# Designing an antibody against Trypanosoma Peroxin-14

Our target was Peroxin-14 from Trypanosoma: GAMAWPEESEKRKRVSSAVQFLHDSRVKITPAANKIQFLKSKGLTTEEVCEAFEKAGQTIPLDEIKKIMN

We started from this antibody Fv, numbered sequentially along each chain: VH: QVQLVESGGGLVKPGGSLRLSCAASGFTFGDAFMSWVRQAPGKGLEWVGRIKPKALGGTTDYAAPVKGRFTFSRDDSKNTLYLQMSSLKTEDTALYYCTTFEFLFSEDADFTEYWGQGTLVTVSS VL: DIQMTQSPSSLSASVGDRVTITCRASQSIGSDLNWYQQKPGKAPKFLIYAASSLAGGVPSRFRGSGSGTDFTLTISSLQPEDFATYYCQQDDSSSGTFGQGTKVEIK

Predicted starting complex, target first:
Amino acid sequence: GAMAWPEESEKRKRVSSAVQFLHDSRVKITPAANKIQFLKSKGLTTEEVCEAFEKAGQTIPLDEIKKIMN
Amino acid sequence: QVQLVESGGGLVKPGGSLRLSCAASGFTFGDAFMSWVRQAPGKGLEWVGRIKPKALGGTTDYAAPVKGRFTFSRDDSKNTLYLQMSSLKTEDTALYYCTTFEFLFSEDADFTEYWGQGTLVTVSS
Amino acid sequence: DIQMTQSPSSLSASVGDRVTITCRASQSIGSDLNWYQQKPGKAPKFLIYAASSLAGGVPSRFRGSGSGTDFTLTISSLQPEDFATYYCQQDDSSSGTFGQGTKVEIK
């Protein structure tokens, strides 16, 4: 097949965009709950949100993420 | 396509008040950071302030020269940003631009910024 | 407040020239720096964010570099449409201070 499946390529772009969002100094000072809600509204899955926070170096309890994503 | 249309500018005497509006379309207004930037005739760009989306706290930051005299507000139901100006001074004379930026979750770009064409405020005796 | 100082205030150049504009912040701003292009009678156009990331649709001849206090915008081969005034902007959590601008004129 192609170098990547379309679904996987889109996931990579969503996560990359989320990492840039989380690193933005204008966003960094925002409470985690608000950032999670924002990423949810952009269509990220729970797994993608967790990955974005991890890649951004921002430790958020998984239970807190799950609570907001539900 | 994104559109930002400023209005409400005009001639006002020192000490007066004006309210500027920025009508927005073509993007998710409630997710956007909105700013005012001004440019005095023949001069450079001067940041006036920024308001965050309500989802990210809705707070506003102002440049020092306008603190206490200018107030930003947003009405997400009308896709409109407002600038309430009071105690106007001659140094507030400028073309006032509305700007927006938003985070894109697309393959083409991560971030974009749009500018309106400005509305002129003249503060003169 | 953070002060942003651009250099030079103006320059003259010919089509094809390499042009370099600098911007210095009065204190470290990390990579929180944008660049804008403004032509007479027009609103500013967004060029570069985060010091070095090109905005969508911006030609690759534009390059931004630097971090901390010293930043550079380079146009590798000046085109007729690049004659304009360029502004840097510090854009952090509490402010968005612009430099005074650099006018690039045809020689």

All the structures and binding effects here were computed, and it would take experiments to confirm them.

## The light-chain edge and the heavy-chain loops

We began with light-chain Ala50 to Tyr, in CDR-L2, and the modelled complex seemed more tightly bound. Alanine had made no lasting contact. Tyrosine lay against target Gln20 and Asp24 and hydrogen-bonded to Asp24, so its reach probably recruited an unused patch. Elsewhere, heavy-chain Arg50 eased away from the like charge of target Arg26, and heavy-chain Asp110 lost a hydrogen bond to target Ser17. This became the parent sequence.

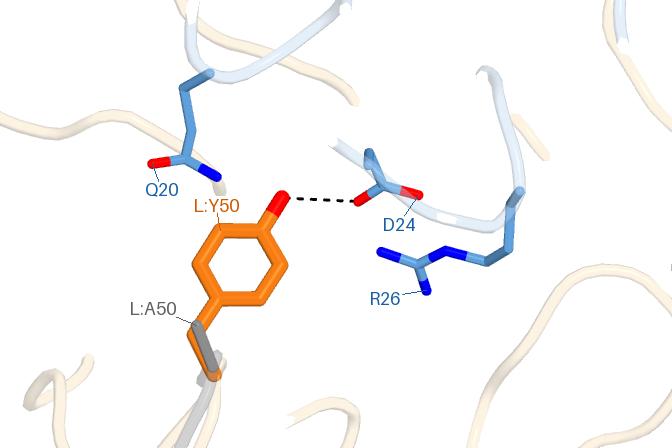
Light-chain Ala50 to Tyr near target Gln20, Asp24 and Arg26, with the old side chain gray, the new one orange and target residues blue. Each close-up shows one of several predicted models, with close polar atoms joined by dashes; the text follows the consensus of the predictions, so the two can differ.

Next came heavy-chain Ala55 to Leu in CDR-H2, with Glu107 to Gly and Thr112 to Glu in CDR-H3. Predicted binding improved. Leu55 kept a backbone hydrogen bond to target Asn34 and added contact with Gln37 and Phe38. Glu107 had only grazed the target, whereas the backbones of Gly107 and heavy-chain Ala109 now bonded to target Lys13, perhaps because glycine let the loop adjust. Position 112 stayed off the interface. We couldn't apportion the credit, and all three mutations entered the parent sequence.

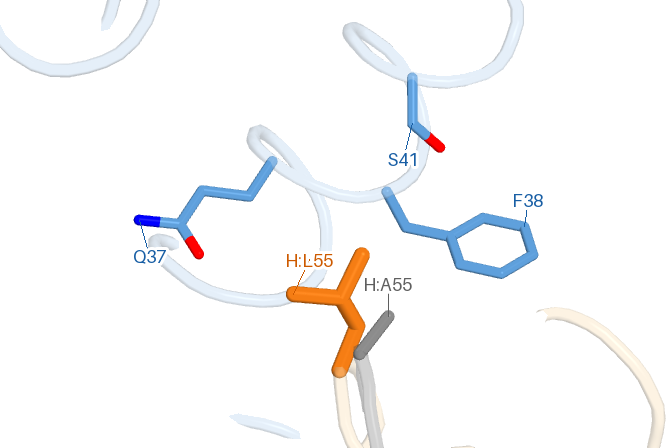
Heavy-chain Ala55 to Leu beside target Gln37, Phe38 and Ser41.

A design combining heavy-chain Asp108 to Gln with light-chain Asp32 to Glu and Tyr50 to Leu was predicted to bind as well as the parent sequence. Gln108 gained a backbone hydrogen bond to target Lys13. Glu32, in CDR-L1, engaged target Ser25 more fully but brought its negative charge near Asp24. Leu50 still touched target Gln20 but lost Asp24. Gains and losses may have cancelled, and we kept none of these mutations.

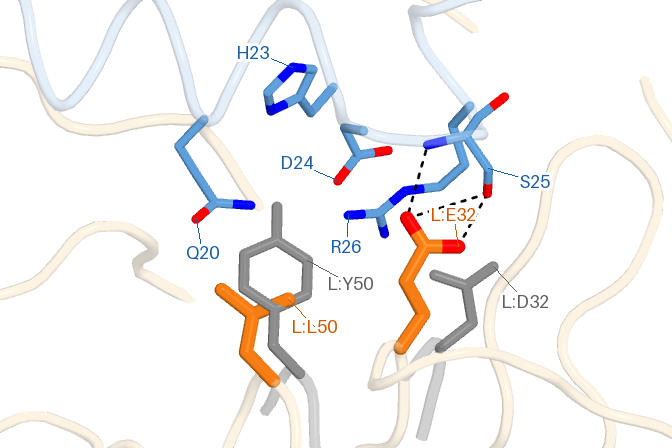
Light-chain Asp32 to Glu and Tyr50 to Leu, with target Gln20, His23, Asp24, Ser25 and Arg26.

With light-chain Ser53 to Arg, in CDR-L2, the modelled complex seemed just as tightly bound. Arginine reached target Gln20 and formed a hydrogen bond where serine had offered nothing steady. A bond at the rim competes with water, which may be why it added no clear benefit. Serine stayed.

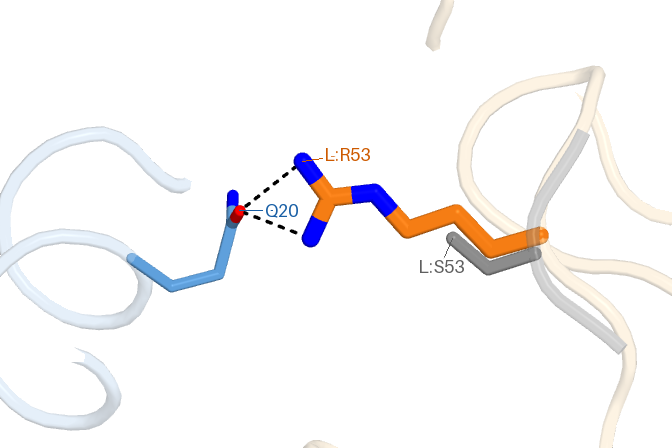
Light-chain Ser53 to Arg near target Gln20.

After heavy-chain Leu56 to Asn, in CDR-H2, predicted binding deteriorated. Leucine had covered target Phe21, Thr30 and Phe38. Asparagine hydrogen-bonded to Thr30 and the Ile29 backbone but abandoned both rings, and heavy-chain Asp31 lost its salt bridge to target Lys42. The new polar bonds apparently couldn't repay those losses, so we kept leucine.

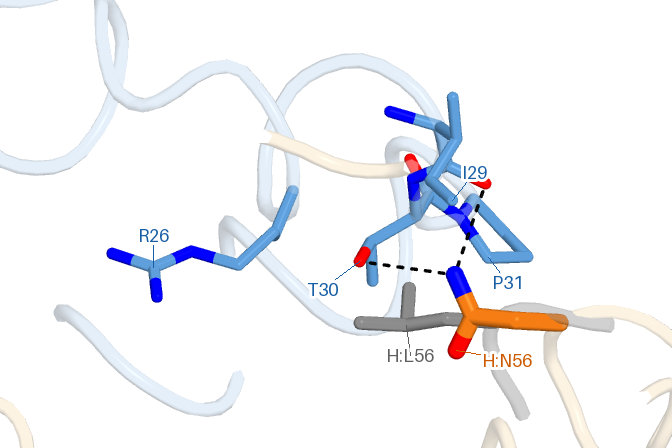
Heavy-chain Leu56 to Asn with target Arg26, Ile29, Thr30 and Pro31, the old binder laid onto the new pose.

Heavy-chain Ser106 to Ile, in CDR-H3, gave an equally effective binder in the prediction. Both side chains merely brushed target Lys13, so the added hydrophobic bulk presumably found nothing to bury against. The parent sequence stood.

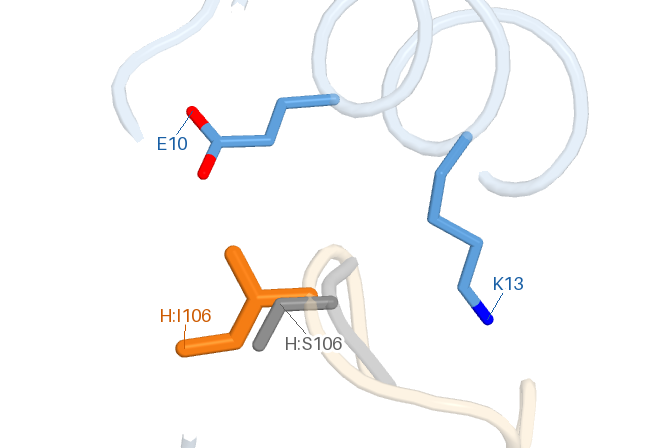
Heavy-chain Ser106 to Ile near target Glu10 and Lys13.

With light-chain Ser31 to Asn, Ser53 to Arg and Ser93 to Tyr, the computed complex seemed about as tight as before. Position 31 remained out of contact, and this time Arg53 only skimmed target Gln20. Tyr93, in CDR-L3, reached target Ile29, where serine had just grazed Ser25 and Arg26, while heavy-chain Leu55 lost target Gln37. We did not carry this design forward.

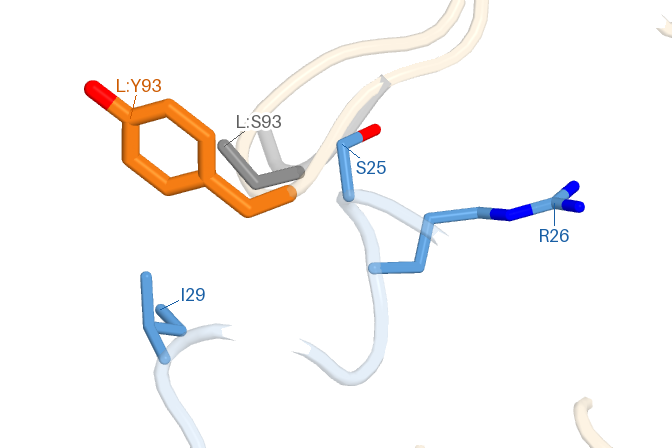
Light-chain Ser93 to Tyr beside target Ser25, Arg26 and Ile29.

## CDR-H3 and its neighbours

We then combined heavy-chain Phe101 to Ile and Gly107 to Ala, both in CDR-H3, with light-chain Tyr50 to Ser. Predicted binding declined. Ile101 largely lost the contact phenylalanine had made with target Arg26, and Ser50 reached neither Gln20 nor Asp24. Target Lys13 lost its backbone bonds from heavy-chain positions 107 and 109 and its salt bridge with heavy-chain Asp110. Any of these losses could have mattered, and the design was dropped.

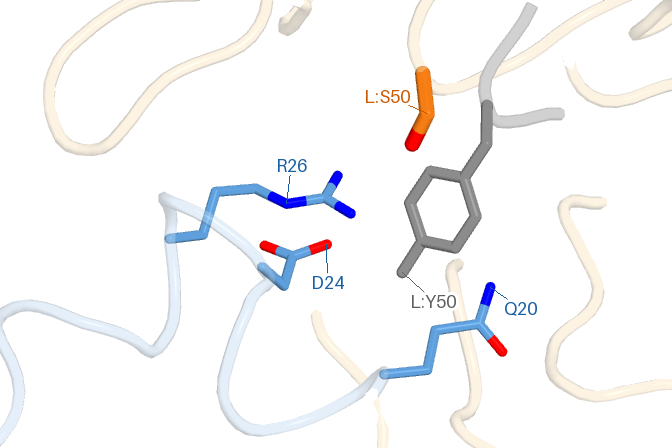
Light-chain Tyr50 to Ser with target Gln20, Asp24 and Arg26.

Heavy-chain Phe33 to Trp and Phe105 to Pro, together with light-chain Asp91 to Arg, made a far weaker predicted binder. Phe105, in CDR-H3, had filled a pocket lined by target Ser17, Ala18, Phe21, Phe38, Leu39, Lys42 and Leu44. Proline kept only the last two and picked up Arg14, and neighbouring heavy-chain Leu104 lost its backbone bond to target Ser17. In CDR-L3, Arg91 replaced a salt bridge to target Arg26 with a like charge. Trp33, in CDR-H1, gained contact with target Phe21, Arg26 and Val27, but apparently couldn't compensate. We rejected the set.

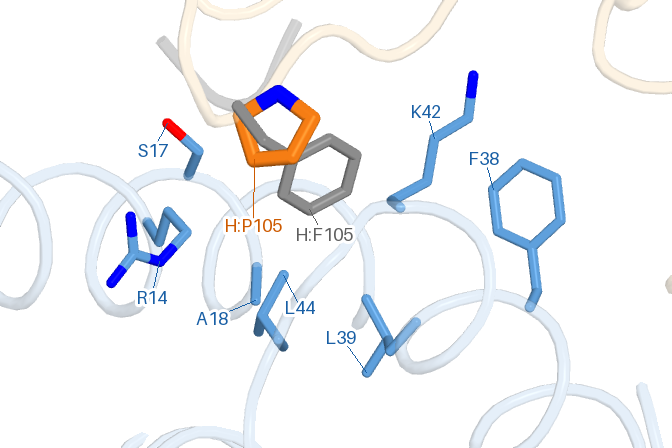
Heavy-chain Phe105 to Pro among target Arg14, Ser17, Ala18, Phe38, Leu39, Lys42 and Leu44.

With heavy-chain Asp108 to Ser, the modelled complex seemed no tighter or looser. Either residue made only glancing contact with target Lys13, suggesting that the negative charge here contributed little. Aspartate remained.

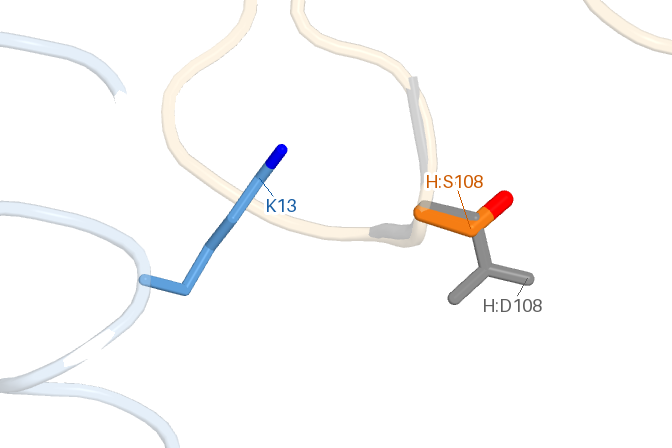
Heavy-chain Asp108 to Ser near target Lys13.

After heavy-chain Phe103 to Arg, also in CDR-H3, predicted binding deteriorated sharply. The ring had rested against target Phe21, Asp24 and Val27, and arginine held none of them, even the acidic one. Heavy-chain Phe105 also lost target Phe21, and heavy-chain Ala109 and Asp110 let go of target Lys13. From this single mutation, we inferred that Phe103 both covered a largely hydrophobic patch and helped seat the loop. We kept it.

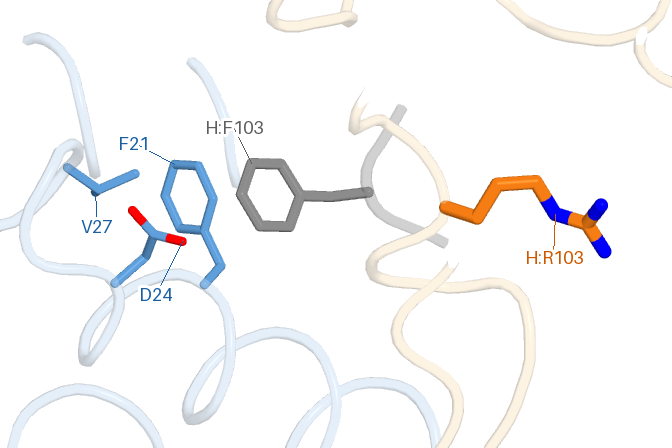
Heavy-chain Phe103 to Arg with target Phe21, Asp24 and Val27.

## Around target Phe38 and Arg26

Heavy-chain Leu55 to Ser was predicted to be as effective a binder as the parent sequence. Serine gave up target Gln37 and Phe38 but preserved the backbone bond to Asn34. So the leucine side chain seemed dispensable, and it probably hadn't driven the earlier gain by itself. Leucine stayed nonetheless.

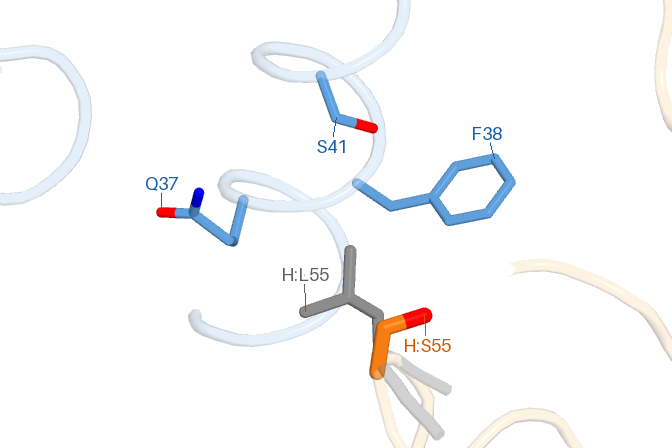
Heavy-chain Leu55 to Ser beside target Gln37, Phe38 and Ser41.

With light-chain Asp91 to Leu, the computed complex seemed just as firmly bound. Leucine still lay against target Arg26, though the salt bridge was gone, and light-chain Ser93 gained contact with target Ile29. Nonpolar contact may have stood in for the charge pair. The parent sequence was unchanged.

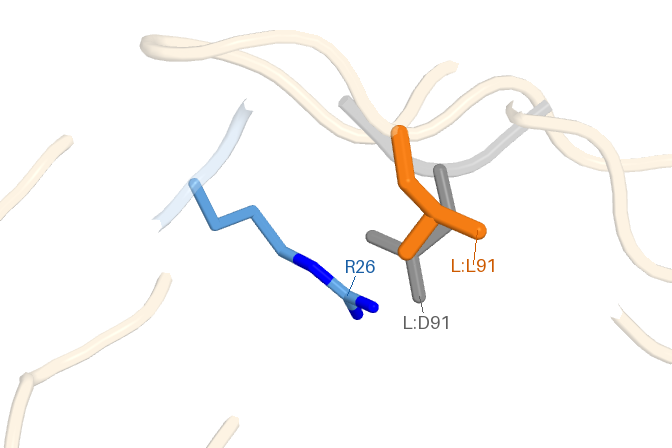
Light-chain Asp91 to Leu beside target Arg26.

We next tried heavy-chain Leu55 to Ala, Leu56 to Gly and Asp108 to Ile, with light-chain Asp91 to Ser. Predicted binding fell steeply. The antibody couldn't be placed reliably on the target, so we had no new contacts to interpret. Other substitutions at 55, 108 and 91 had been tolerated singly, which made the loss of Leu56 a suspect, though an unproven one. The design was discarded.

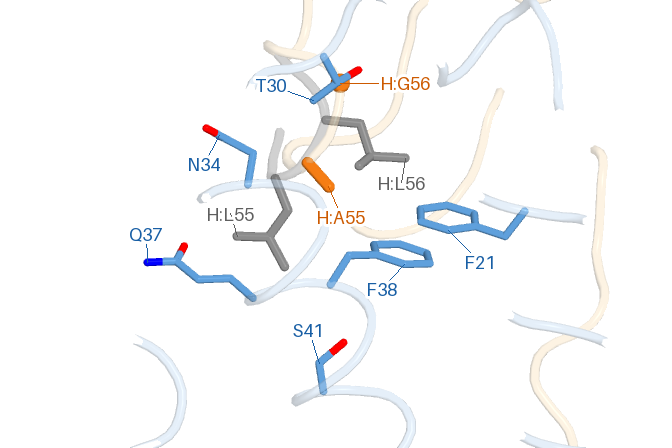
Heavy-chain Leu55 to Ala and Leu56 to Gly, laid onto the earlier design's pose, with target Phe21, Thr30, Asn34, Gln37, Phe38 and Ser41.

Heavy-chain Phe33 to Lys, Leu55 to Phe and Ser106 to Glu, with light-chain Asp92 to His, gave a much weaker predicted binder. Lys33 put a positive charge near target Arg26, which also lost its contacts with heavy-chain Arg50 and Lys52. Phe55 touched target Phe21 and Phe38 and kept the Asn34 bond. Glu106 remained marginal, and His92 lost even a faint contact. Repulsion was a plausible cause, but it wasn't isolated. We kept none of these.

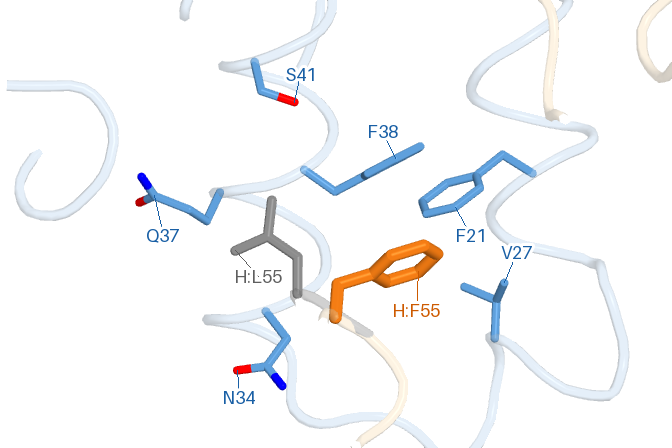
Heavy-chain Leu55 to Phe with target Phe21, Val27, Asn34, Gln37, Phe38 and Ser41.

With heavy-chain Leu56 to Tyr, Phe105 to Ile and Gly107 to Thr, plus light-chain Asp92 to Glu, the modelled complex seemed far more loosely bound. Tyr56 lost target Phe38. Ile105 retained much of the pocket and added target Arg14, but missed Phe21 and Leu44. Thr107 touched target Lys13 without glycine's backbone bond, and Glu92 stayed peripheral. Hydrophobic character alone seemed insufficient, with shape probably mattering too. This design was also dropped.

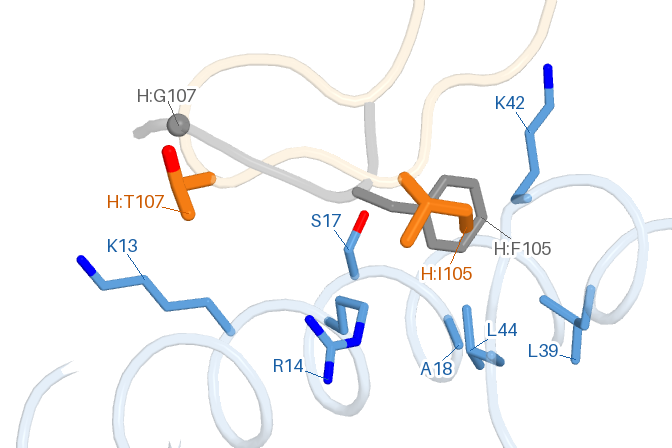
Heavy-chain Phe105 to Ile and Gly107 to Thr, with target Lys13, Arg14, Ser17, Ala18, Leu39, Lys42 and Leu44.

After heavy-chain Pro53 to Leu, Phe101 to Glu and Phe111 to Leu, with light-chain Ser93 to Tyr, predicted binding improved. Leu53, in CDR-H2, reached target Phe38, which proline had not. Heavy-chain Phe103 joined it there as Leu56 withdrew. Glu101 exchanged ring contact with target Arg26 for a salt bridge, while position 111 still only grazed that arginine. Tyr93 lay against target Arg26 and Ile29, although an earlier design containing it had shown no predicted gain. No mutation could claim sole credit, and all four were kept.

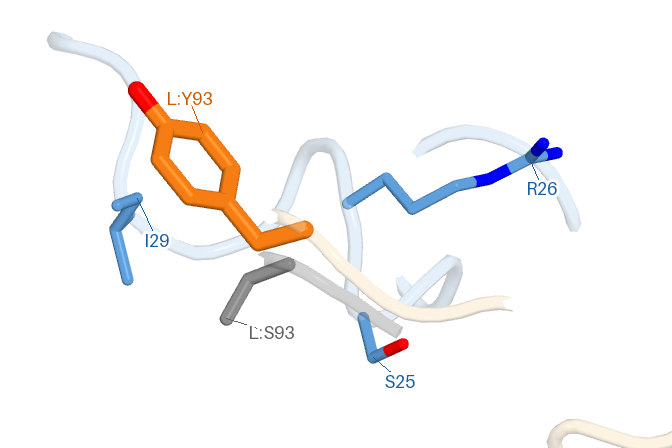
Light-chain Ser93 to Tyr with target Ser25, Arg26 and Ile29.

## The whole interface

That design was the best overall, with a confidently modelled interface and far better predicted binding than the start: VH: QVQLVESGGGLVKPGGSLRLSCAASGFTFGDAFMSWVRQAPGKGLEWVGRIKLKLLGGTTDYAAPVKGRFTFSRDDSKNTLYLQMSSLKTEDTALYYCTTEEFLFSGDADLEEYWGQGTLVTVSS VL: DIQMTQSPSSLSASVGDRVTITCRASQSIGSDLNWYQQKPGKAPKFLIYYASSLAGGVPSRFRGSGSGTDFTLTISSLQPEDFATYYCQQDDYSSGTFGQGTKVEIK

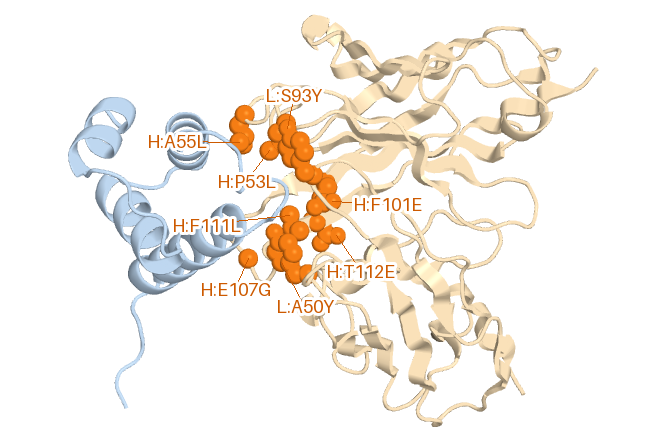
The final complex, with the target pale blue, the binder pale orange and side chains that differ from the start as orange spheres.

So what did this target want? The predictions favored aromatic side chains at heavy-chain 103 and 105, covering target Phe21 and filling the pocket beside Phe38. Phe103 had the direct evidence, since Phe105 was only changed in combination. They also favored leucine at heavy-chain 56 and, less certainly, at 53.

Around that core, they favored tyrosine at light-chain 50, reaching target Gln20 and Asp24. The best design met target Arg26 with acids at heavy-chain 101 and light-chain 91, although leucine also served at 91, and with tyrosine at light-chain 93. It held target Lys13 through heavy-chain Asp110 and the backbones of Gly107 and Ala109, and paired target Lys42 with heavy-chain Asp31.

The predictions argued against trading core hydrophobic contacts for polar ones, shrinking Phe105, or adding positive charge beside target Arg26, though the last two lessons came from combined mutations. Single changes at heavy-chain 55, 106 and 108 and light-chain 53 made little predicted difference.